Interviewer: How does a nanobody hold on to a helical surface where small nonpolar patches sit beside a run of acidic side chains? That is the problem at this site on DNA protection during starvation protein.

The target: MSNAETITATSVDPTVAAGAAQFLTPVVLGLQALTLNGKQAHWHVRGANFVGVHELLDVIVDHAGDFADTAAERIVALGLPIDARASVVAEKAGATQVPAGFTKSDELVRAVIADIDAVLVDVKAAVEGLDEIDLTSQDVAIEIQRGLEKDRWFLVSHIAA

The starting nanobody: EVQLVESGGGLVQPGGSLRLSCVGSGRTISKYTMGWYRQAPGQEPEFLARIITPRYTEYADSVKGRFTISRDLAKSTVYLQMDYLKPEDTAVYYCNAFRLGLKREAWGQGTQVTVSS

Predicted complex (target, then binder):
């Protein structure tokens, strides 16, 4: 049998694919947690600038969902699965700072900022770890970092003096 | 390349605790997946734990709940906290630094852990 015209499952080396999945998996899990906890915050915010904070939180949730999809689809496009079922997210994504109940807007904004910062720790680690391994996957992590830092800026502006 | 030196091994009684350290030099460890393996005489090396990002770790079933991997980038050090030690944990413990995707790997010299009465 000739090997000359074999279509491979992906355009990258399997070892490169495994390295990309290794660093992007925590990013997917953290972003999925952010969607759930951000929506919890969106439902329970009260007080100053309620409409602005309420709507901003839902925009942030939508962004986190889109970023999670982008990172997960990169892994899958490289031919590898991602396990981000709810039980896995709960086990591996870390604790939220978002309280369970009604929360004043400034306190809730601080909690969501803290949750974004926790995800950014893993996103920045992925940016650094993917260096030399796969520039395209590193670019995905960089895009997510820029997006989360923009959302963080909008939240910080609600509590700025 | 990164050079790894383990320490903290020794003799401990069953049920005791021990903390292993692995200091990296030559290169920053921030880009590496860091892990711990062990090997008893006449056996294949066994994966124990790895830390991929600051909040994402993986453990072998045999040690989950008893062993904890952590790292301190400022000290260029990775730790393995081992609790509730058993005689079957007796082995040489190796630190590993790995860049999956680049097939770049470094190992420490190993540190002996002995669990006995």
């Amino acid at each position: 049998m000739s090997n000359a015209e074999t279509i491979t499952a992906t355009s990258v080396d399997p070892t490169v694919a495994a390295g990309a999945a290794q660093f992007l998996t925590p990013v997917v899990l953290g972003l999925q947690a952010l969607t759930l906890n951000g929506k919890q915050a969106h439902w329970h915010v009260r007080g100053a600038n309620f409409v602005g904070v309420h709507e901003l939180l839902d925009v942030i949730v939508d962004h986190a969902g889109d970023f999670a999809d982008t990172a997960a689809e990169r892994i899958v496009a490289l031919g590898l699965p991602i396990d981000a079922r709810a039980s896995v997210v709960a086990e591996k994504a870390g604790a939220t700072q978002v309280p369970a109940g009604f929360t004043k807007s400034d306190e809730l904004v601080r909690a969501v900022i803290a949750d974004i910062d926790a995800v950014l720790v893993d996103v920045k680690a992925a940016v650094e770890g993917l260096d030399e391994i796969d520039l395209t996957s590193q670019d995905v992590a960089i895009e997510i970092q820029r997006g989360l830092e923009k959302d963080r800026w909008f939240l910080v502006s609600h509590i700025a003096a | 390349e990164v050079q790894l030196v383990e320490s903290g091994g020794g003799l401990v009684q069953p049920g005791g605790s021990l903390r292993l350290s692995c200091v990296g030099s030559g290169r920053t460890i921030s880009k590496y997946t860091m892990g711990w393996y062990r090997q008893a005489p006449g056996q294949e090396p066994e994966f124990l734990a790895r830390i991929i990002t600051p909040r994402y770790t993986e453990y072998a079933d045999s040690v989950k709940g008893r062993f904890t991997i952590s790292r301190d980038l400022a000290k260029s050090t990775v730790y393995l906290q081992m609790d509730y030690l058993k005689p079957e944990d007796t082995a040489v413990y190796y630190c590993n630094a790995f860049r999956l995707g680049l097939k770049r790997e470094a190992w420490g010299q190993g540190t002996q852990v002995t669990v006995s009465s």

Designer: It has to cover the patches while giving nearby polar groups partners in place of water. At the start, its CDR2 loop lies against the target's Phe23, Pro26 and Asp122, CDR1 meets Glu128 and Asp131, and CDR3 spans from Thr15 to Ile133. Numbering is sequential along each chain, with no antibody scheme. Every structure and outcome here is computed, and none is measured. Each variant is built from and compared with the reference, the best design so far.

Interviewer: Take the binder's threonine 28 to aspartate, with threonine 57 to aspartate.

Designer: The variant ranks better and becomes the reference. Neither threonine has a steady target contact. Asp28 in CDR1 has none either, while Asp57 in CDR2 grazes the target's Lys92, and the binder's Thr53 stops packing on target Phe23. Attraction to the lysine may help, but neither swap can be credited alone.

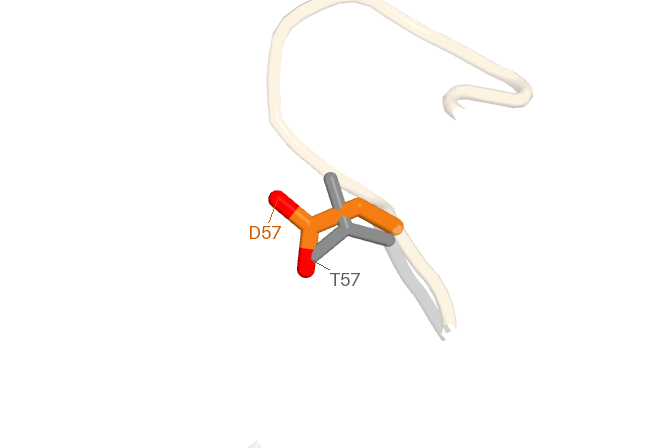
Threonine 57 to aspartate, with the old side chain gray and the new one orange; target residues, blue in these close-ups, are too distant to appear here. Throughout, dashed lines are the polar contacts of just the one model drawn; some don't hold up in repeat predictions, and the text doesn't count them.

Interviewer: What about threonine 33 to lysine and tyrosine 56 to leucine?

Designer: Predicted binding is sharply reduced, and no reliable pose emerges. In the reference, Thr33 hydrogen bonds to the target's Gln22, and Tyr56 rests on its Pro26 and Lys92. Lysine may be too long for the first job, or leucine too small for the second.

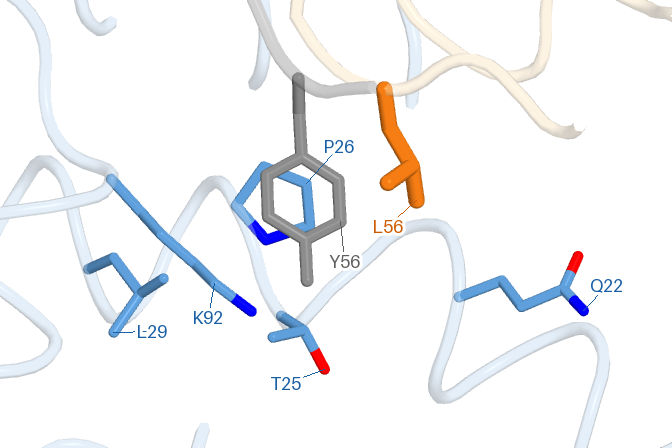
Tyrosine 56 to leucine, near target Gln22, Pro26, Leu29 and Lys92.

Interviewer: And isoleucine 29 to phenylalanine, in CDR1?

Designer: This is a better predicted binder, and it becomes the reference. Neither side chain steadily touches the target. Elsewhere, the binder's Arg55 gains packing on target Val121, and framework Lys64 forms a salt bridge with target Glu91. The ring may settle the loop from within, though that is only an inference.

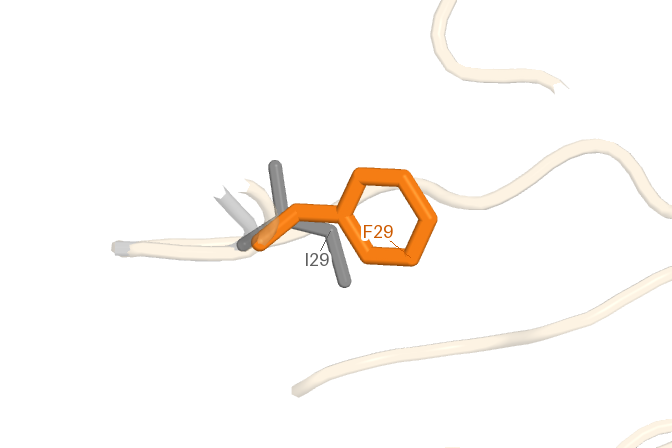
Isoleucine 29 to phenylalanine, with no target residue near enough to draw.

Interviewer: Lysine 103 to asparagine, in CDR3?

Designer: Predicted binding is essentially unchanged, so the reference stays. Lys103 leans on the target's Thr15, whereas the shorter asparagine finds no lasting partner. The binder's Thr53 also slips off target Pro26. Both contacts appear dispensable.

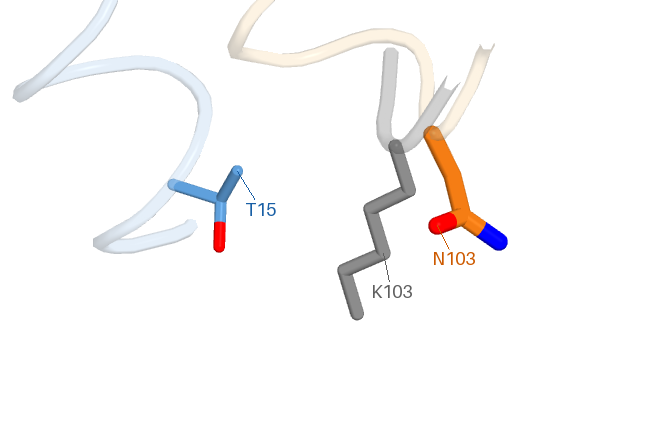
Lysine 103 to asparagine, beside target Thr15.

Interviewer: How do proline 54 to methionine and arginine 55 to asparagine fare?

Designer: The pair ranks far worse, leaving the binder's placement uncertain. Pro54 normally packs on target Val121. Arg55 forms a salt bridge with target Asp122, hydrogen bonds to the backbone of Ala93 and Ala118, and lies along Ala118, Val121 and Asp122. Asparagine lacks that reach and charge, and losing proline may also loosen CDR2.

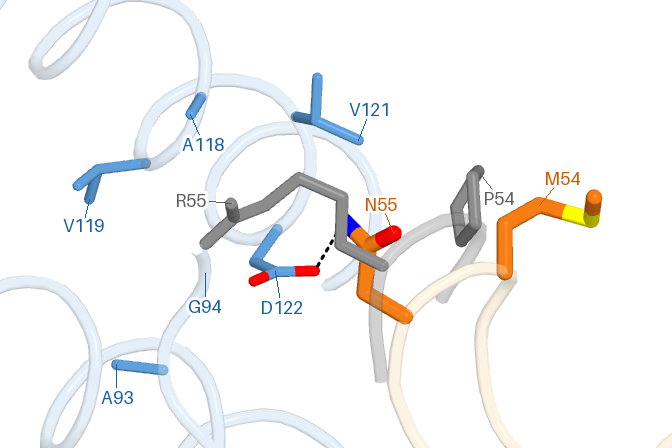
Arginine 55 to asparagine and proline 54 to methionine, near target Ala93, Ala118, Val121 and Asp122.

Interviewer: Suppose we take isoleucine 52 to glutamate and lysine 103 to threonine.

Designer: That is predicted to bind much more weakly, with no dependable pose. Ile52 covers the target's Gln22 and Phe23, where burying a carboxylate would probably be costly. Since Lys103 can give up its contact with target Thr15, I suspect position 52, although threonine at 103 is untested alone.

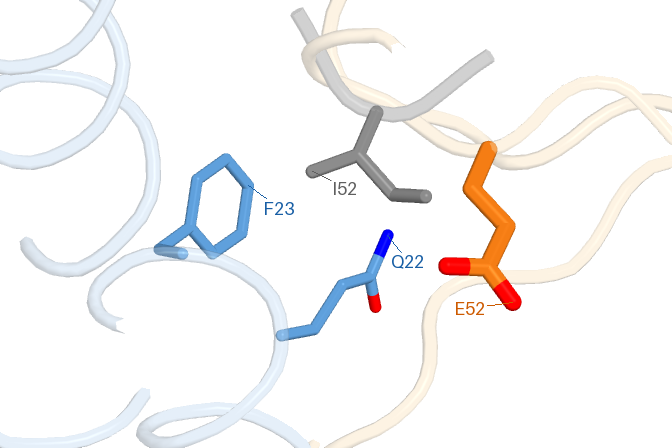
Isoleucine 52 to glutamate, beside target Gln22 and Phe23.

Interviewer: Lysine 31 to glutamate, together with arginine 104 to tyrosine?

Designer: These swaps are predicted to destabilize the complex severely, and no clear arrangement remains. Lys31 packs on target Glu128 and pairs with Asp131, while Arg104 pairs with target Glu132. Both positive charges go, and the new glutamate would likely be repelled by that acidic stretch.

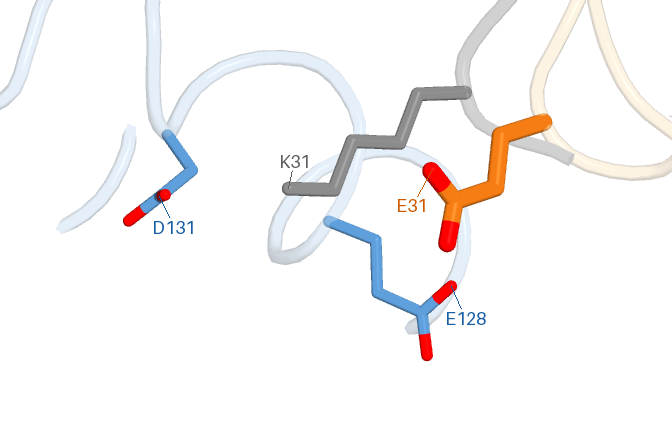
Lysine 31 to glutamate, near target Glu128 and Asp131.

Interviewer: What does isoleucine 52 to tryptophan do by itself?

Designer: It makes a far poorer predicted binder, one that cannot be placed with confidence. Tryptophan is also hydrophobic, but its broad rings probably cannot fit where isoleucine nestles against the target's Gln22 and Phe23. Shape appears to matter here.

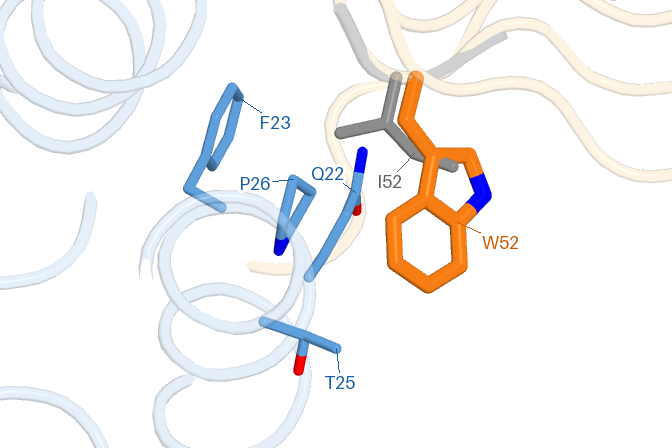
Isoleucine 52 to tryptophan, among target Gln22, Phe23, Thr25 and Pro26.

Interviewer: Consider threonine 53 to aspartate with arginine 55 to leucine.

Designer: Predicted binding is greatly reduced, and the pose is unresolved. Thr53 hydrogen bonds to target Asp122 and packs there and on Pro26 and Ala125. Aspartate would bring a like charge toward Asp122 just as leucine removes Arg55's salt bridge and backbone hydrogen bonds. Either could account for the loss.

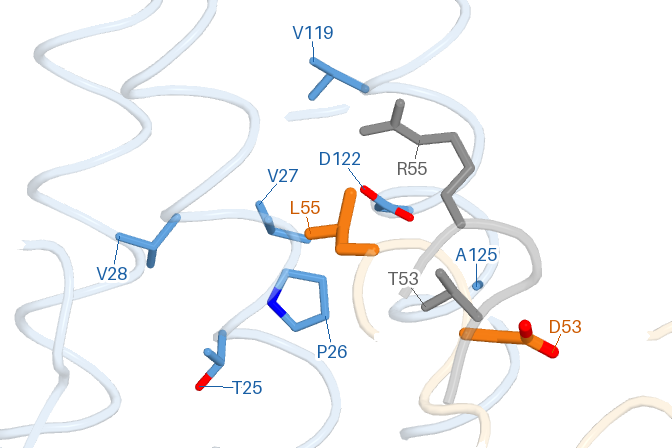
Arginine 55 to leucine and threonine 53 to aspartate, laid onto the reference pose near target Pro26, Asp122 and Ala125.

Interviewer: Threonine 33 to isoleucine, plus leucine 102 to tyrosine?

Designer: This variant ranks much worse and has no trustworthy pose. Isoleucine lacks the hydroxyl that Thr33 offers the target's Gln22. Tyrosine may be too bulky where Leu102 sits against target Glu132 and Ile133. The two effects cannot be separated.

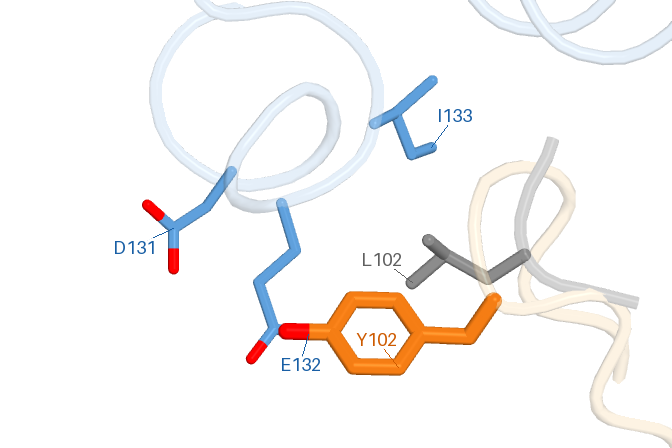
Leucine 102 to tyrosine, laid onto the reference pose near target Asp131, Glu132 and Ile133.

Interviewer: And tyrosine 56 to phenylalanine?

Designer: It ranks about the same, and the reference keeps its tyrosine. Both rings pack on the target's Pro26, Leu29 and Lys92. That suggests the ring does the work and the hydroxyl adds little.

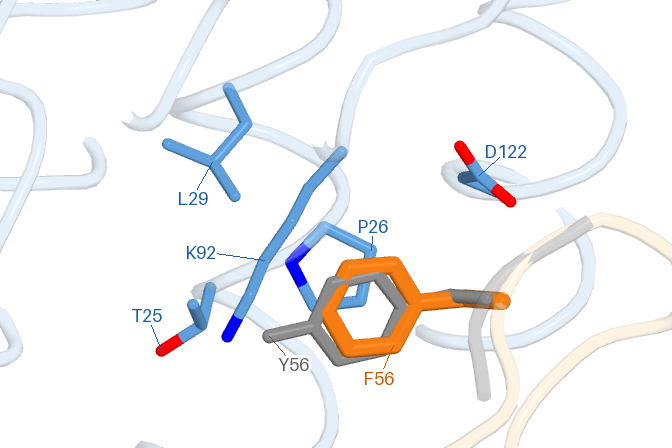
Tyrosine 56 to phenylalanine, beside target Pro26, Leu29 and Lys92.

Interviewer: In CDR3, what comes of phenylalanine 98 to asparagine and leucine 102 to isoleucine?

Designer: Predicted binding is improved, and both swaps enter the reference. Phe98 only brushes target Gln22, and Asn98 has no steady contact. Ile102 keeps leucine's packing on target Glu132 and Ile133. Meanwhile, the binder's Lys103 leaves target Thr15, and its Asp28 comes near the like-charged Glu132. These contacts don't explain the gain.

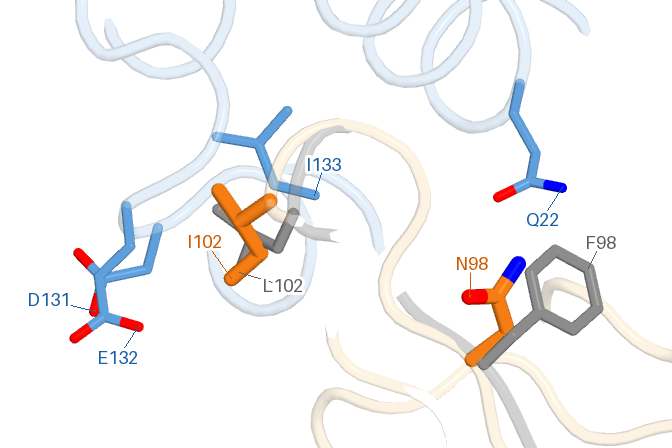
Leucine 102 to isoleucine and phenylalanine 98 to asparagine, with target Gln22, Asp131, Glu132 and Ile133.

Interviewer: Threonine 33 to asparagine, with isoleucine 52 to serine?

Designer: The result is predicted to bind far more weakly. Asn33 keeps the hydrogen bond to target Gln22, but little Ser52 loses the packing on Gln22 and Phe23. The pose shifts: the binder's Thr53 and Pro54 move onto Phe23, and Thr53's backbone bonds to Gln22. Ser30, Lys31 and Thr53 lose their polar links to target Glu128, Asp131 and Asp122, respectively. The binder may be moving to fill the space isoleucine leaves.

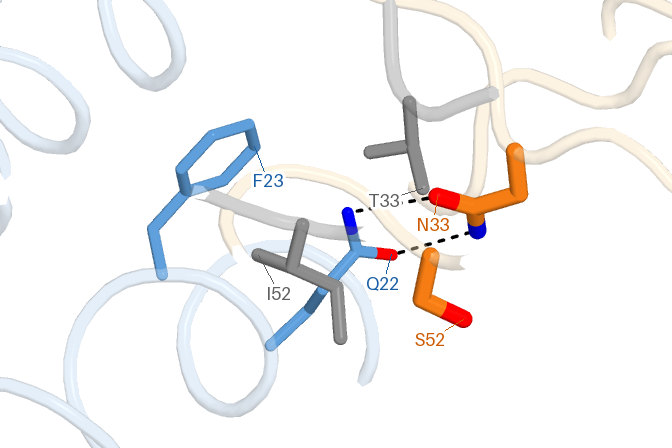
Threonine 33 to asparagine and isoleucine 52 to serine, near target Gln22 and Phe23.

Interviewer: What happens with isoleucine 52 to threonine and leucine 100 to phenylalanine?

Designer: They rank far worse together. Thr52 preserves the packing on target Gln22 and Phe23 and hydrogen bonds to Gln22, while the binder's Thr33 loses its own bond there. Phe100 packs on Gln22, leaving the target's Ala18 and Gly19, which leucine covers. The binder's Thr53 and Arg55 lose packing on target Asp122 and Val121, and new contacts with target Thr25 and Thr15 evidently don't compensate.

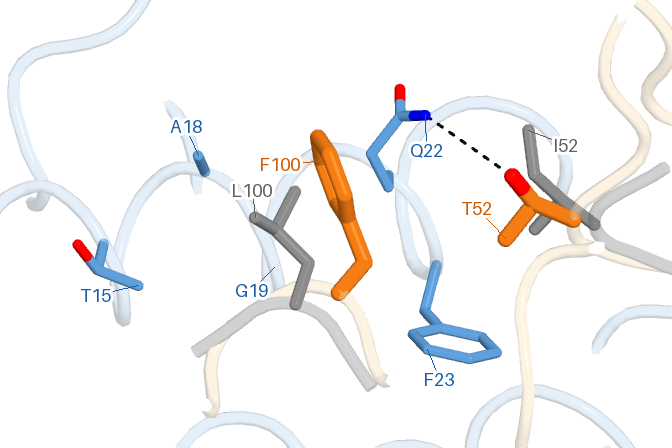
Leucine 100 to phenylalanine and isoleucine 52 to threonine, near target Ala18, Gly19, Gln22 and Phe23.

Interviewer: And leucine 100 to phenylalanine paired with arginine 104 to leucine?

Designer: Predicted binding is heavily reduced. Phe100 again trades target Ala18 and Gly19 for Gln22, and Leu104 cannot replace the salt bridge to target Glu132. The binder's Arg99 loses its hydrogen bond to the backbone of target Gly129, though Lys103 regains Thr15. The ring may suit that shallow patch poorly, but the missing charge is also a suspect.

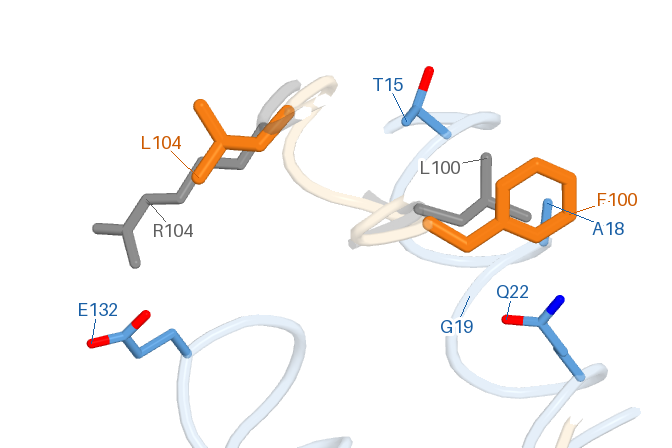
Leucine 100 to phenylalanine and arginine 104 to leucine, with target Ala18, Gly19, Gln22 and Glu132.

Interviewer: Proline 54 to valine, and leucine 100 to tyrosine?

Designer: That is a much poorer predicted binder, with no convincing pose. Valine could change the CDR2 turn that holds Pro54 against target Val121. Tyrosine brings another ring to the spot over target Ala18 and Gly19, which fits the suspicion about aromatics without proving it.

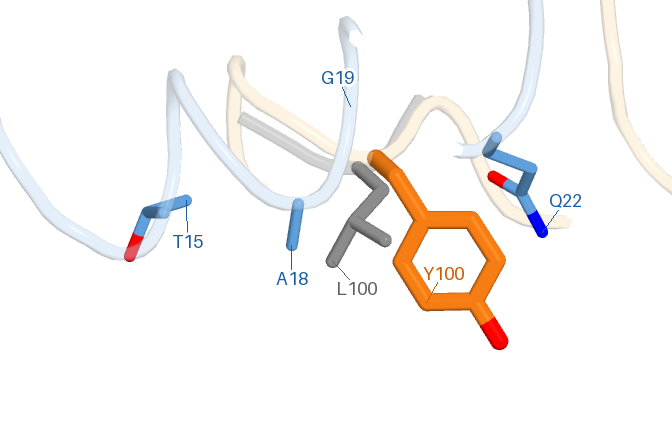
Leucine 100 to tyrosine, near target Thr15, Ala18, Gly19 and Gln22.

Interviewer: How about serine 30 to asparagine with arginine 55 to tyrosine?

Designer: The pair is predicted to destabilize the complex greatly, and the docking becomes uncertain. Ser30 hydrogen bonds to target Glu128, which the longer asparagine might not manage. Tyrosine offers packing, but cannot reproduce Arg55's charge pairing with target Asp122 and is unlikely to match its backbone bonds.

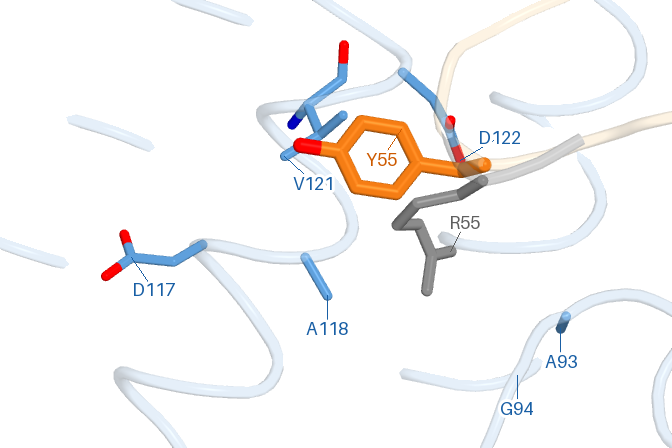
Arginine 55 to tyrosine, laid onto the reference pose near target Ala93, Ala118, Val121 and Asp122.

Interviewer: Lysine 31 to threonine, on its own?

Designer: It ranks far worse. Thr31 still packs on target Glu128, but the salt bridge to Asp131 is gone. The binder's Arg99 loses its bond to that aspartate's backbone, and Thr53 and Arg55 lose packing on target Asp122 and Val121, despite added contacts at target Thr25 and Thr15. The lysine's charge and reach seem to help seat the wider interface.

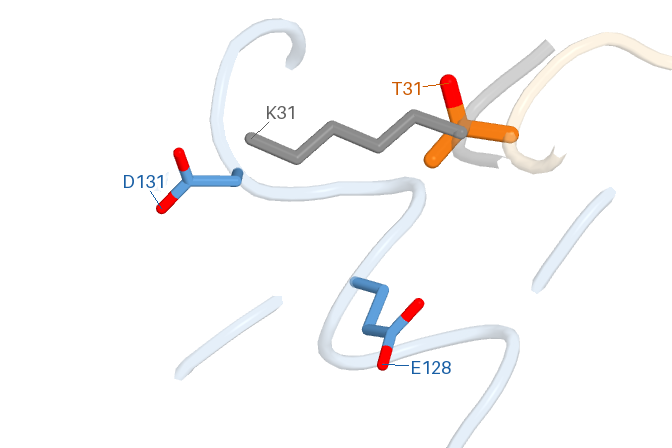
Lysine 31 to threonine, beside target Glu128 and Asp131.

Interviewer: Which design comes out best overall?

Designer: The one carrying Asp28, Phe29, Asp57, Asn98 and Ile102. It ranks far better than the start, and its predicted interface is confident.

Its sequence: EVQLVESGGGLVQPGGSLRLSCVGSGRDFSKYTMGWYRQAPGQEPEFLARIITPRYDEYADSVKGRFTISRDLAKSTVYLQMDYLKPEDTAVYYCNANRLGIKREAWGQGTQVTVSS

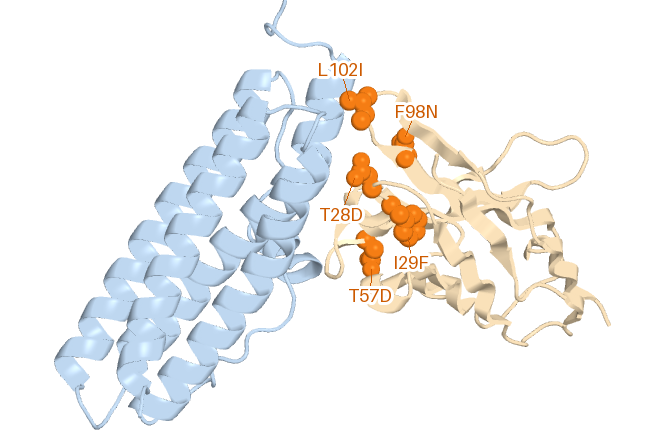
The final complex, with the target pale blue, the binder pale orange and side chains that differ from the start as orange spheres.

Interviewer: So what does this target want from a binder?

Designer: The predictions favor positive side chains facing its acids: binder Lys31 at target Asp131, Arg55 at Asp122, and Arg99 and Arg104 at Glu132. Small hydroxyl residues at binder positions 30, 33 and 53 supply hydrogen bonds to target Glu128, Gln22 and Asp122.

For packing, they favor binder Ile52 on target Phe23, Pro54 on Val121, Leu100 over Ala18 and Gly19, isoleucine or leucine at 102 against Ile133, and tyrosine or phenylalanine at 56 over Pro26 and Leu29. The evidence is firmest for Lys31 and Ile52, where single swaps cause large predicted losses; most other preferences rest on paired swaps or contacts alone.

The predictions argue against removing those positive charges, putting acids at 31 or 53, making 52 bulky or polar, and placing rings at 100. They favor keeping the central contacts intact and exploring around the edge, where the improved variants carry their swaps.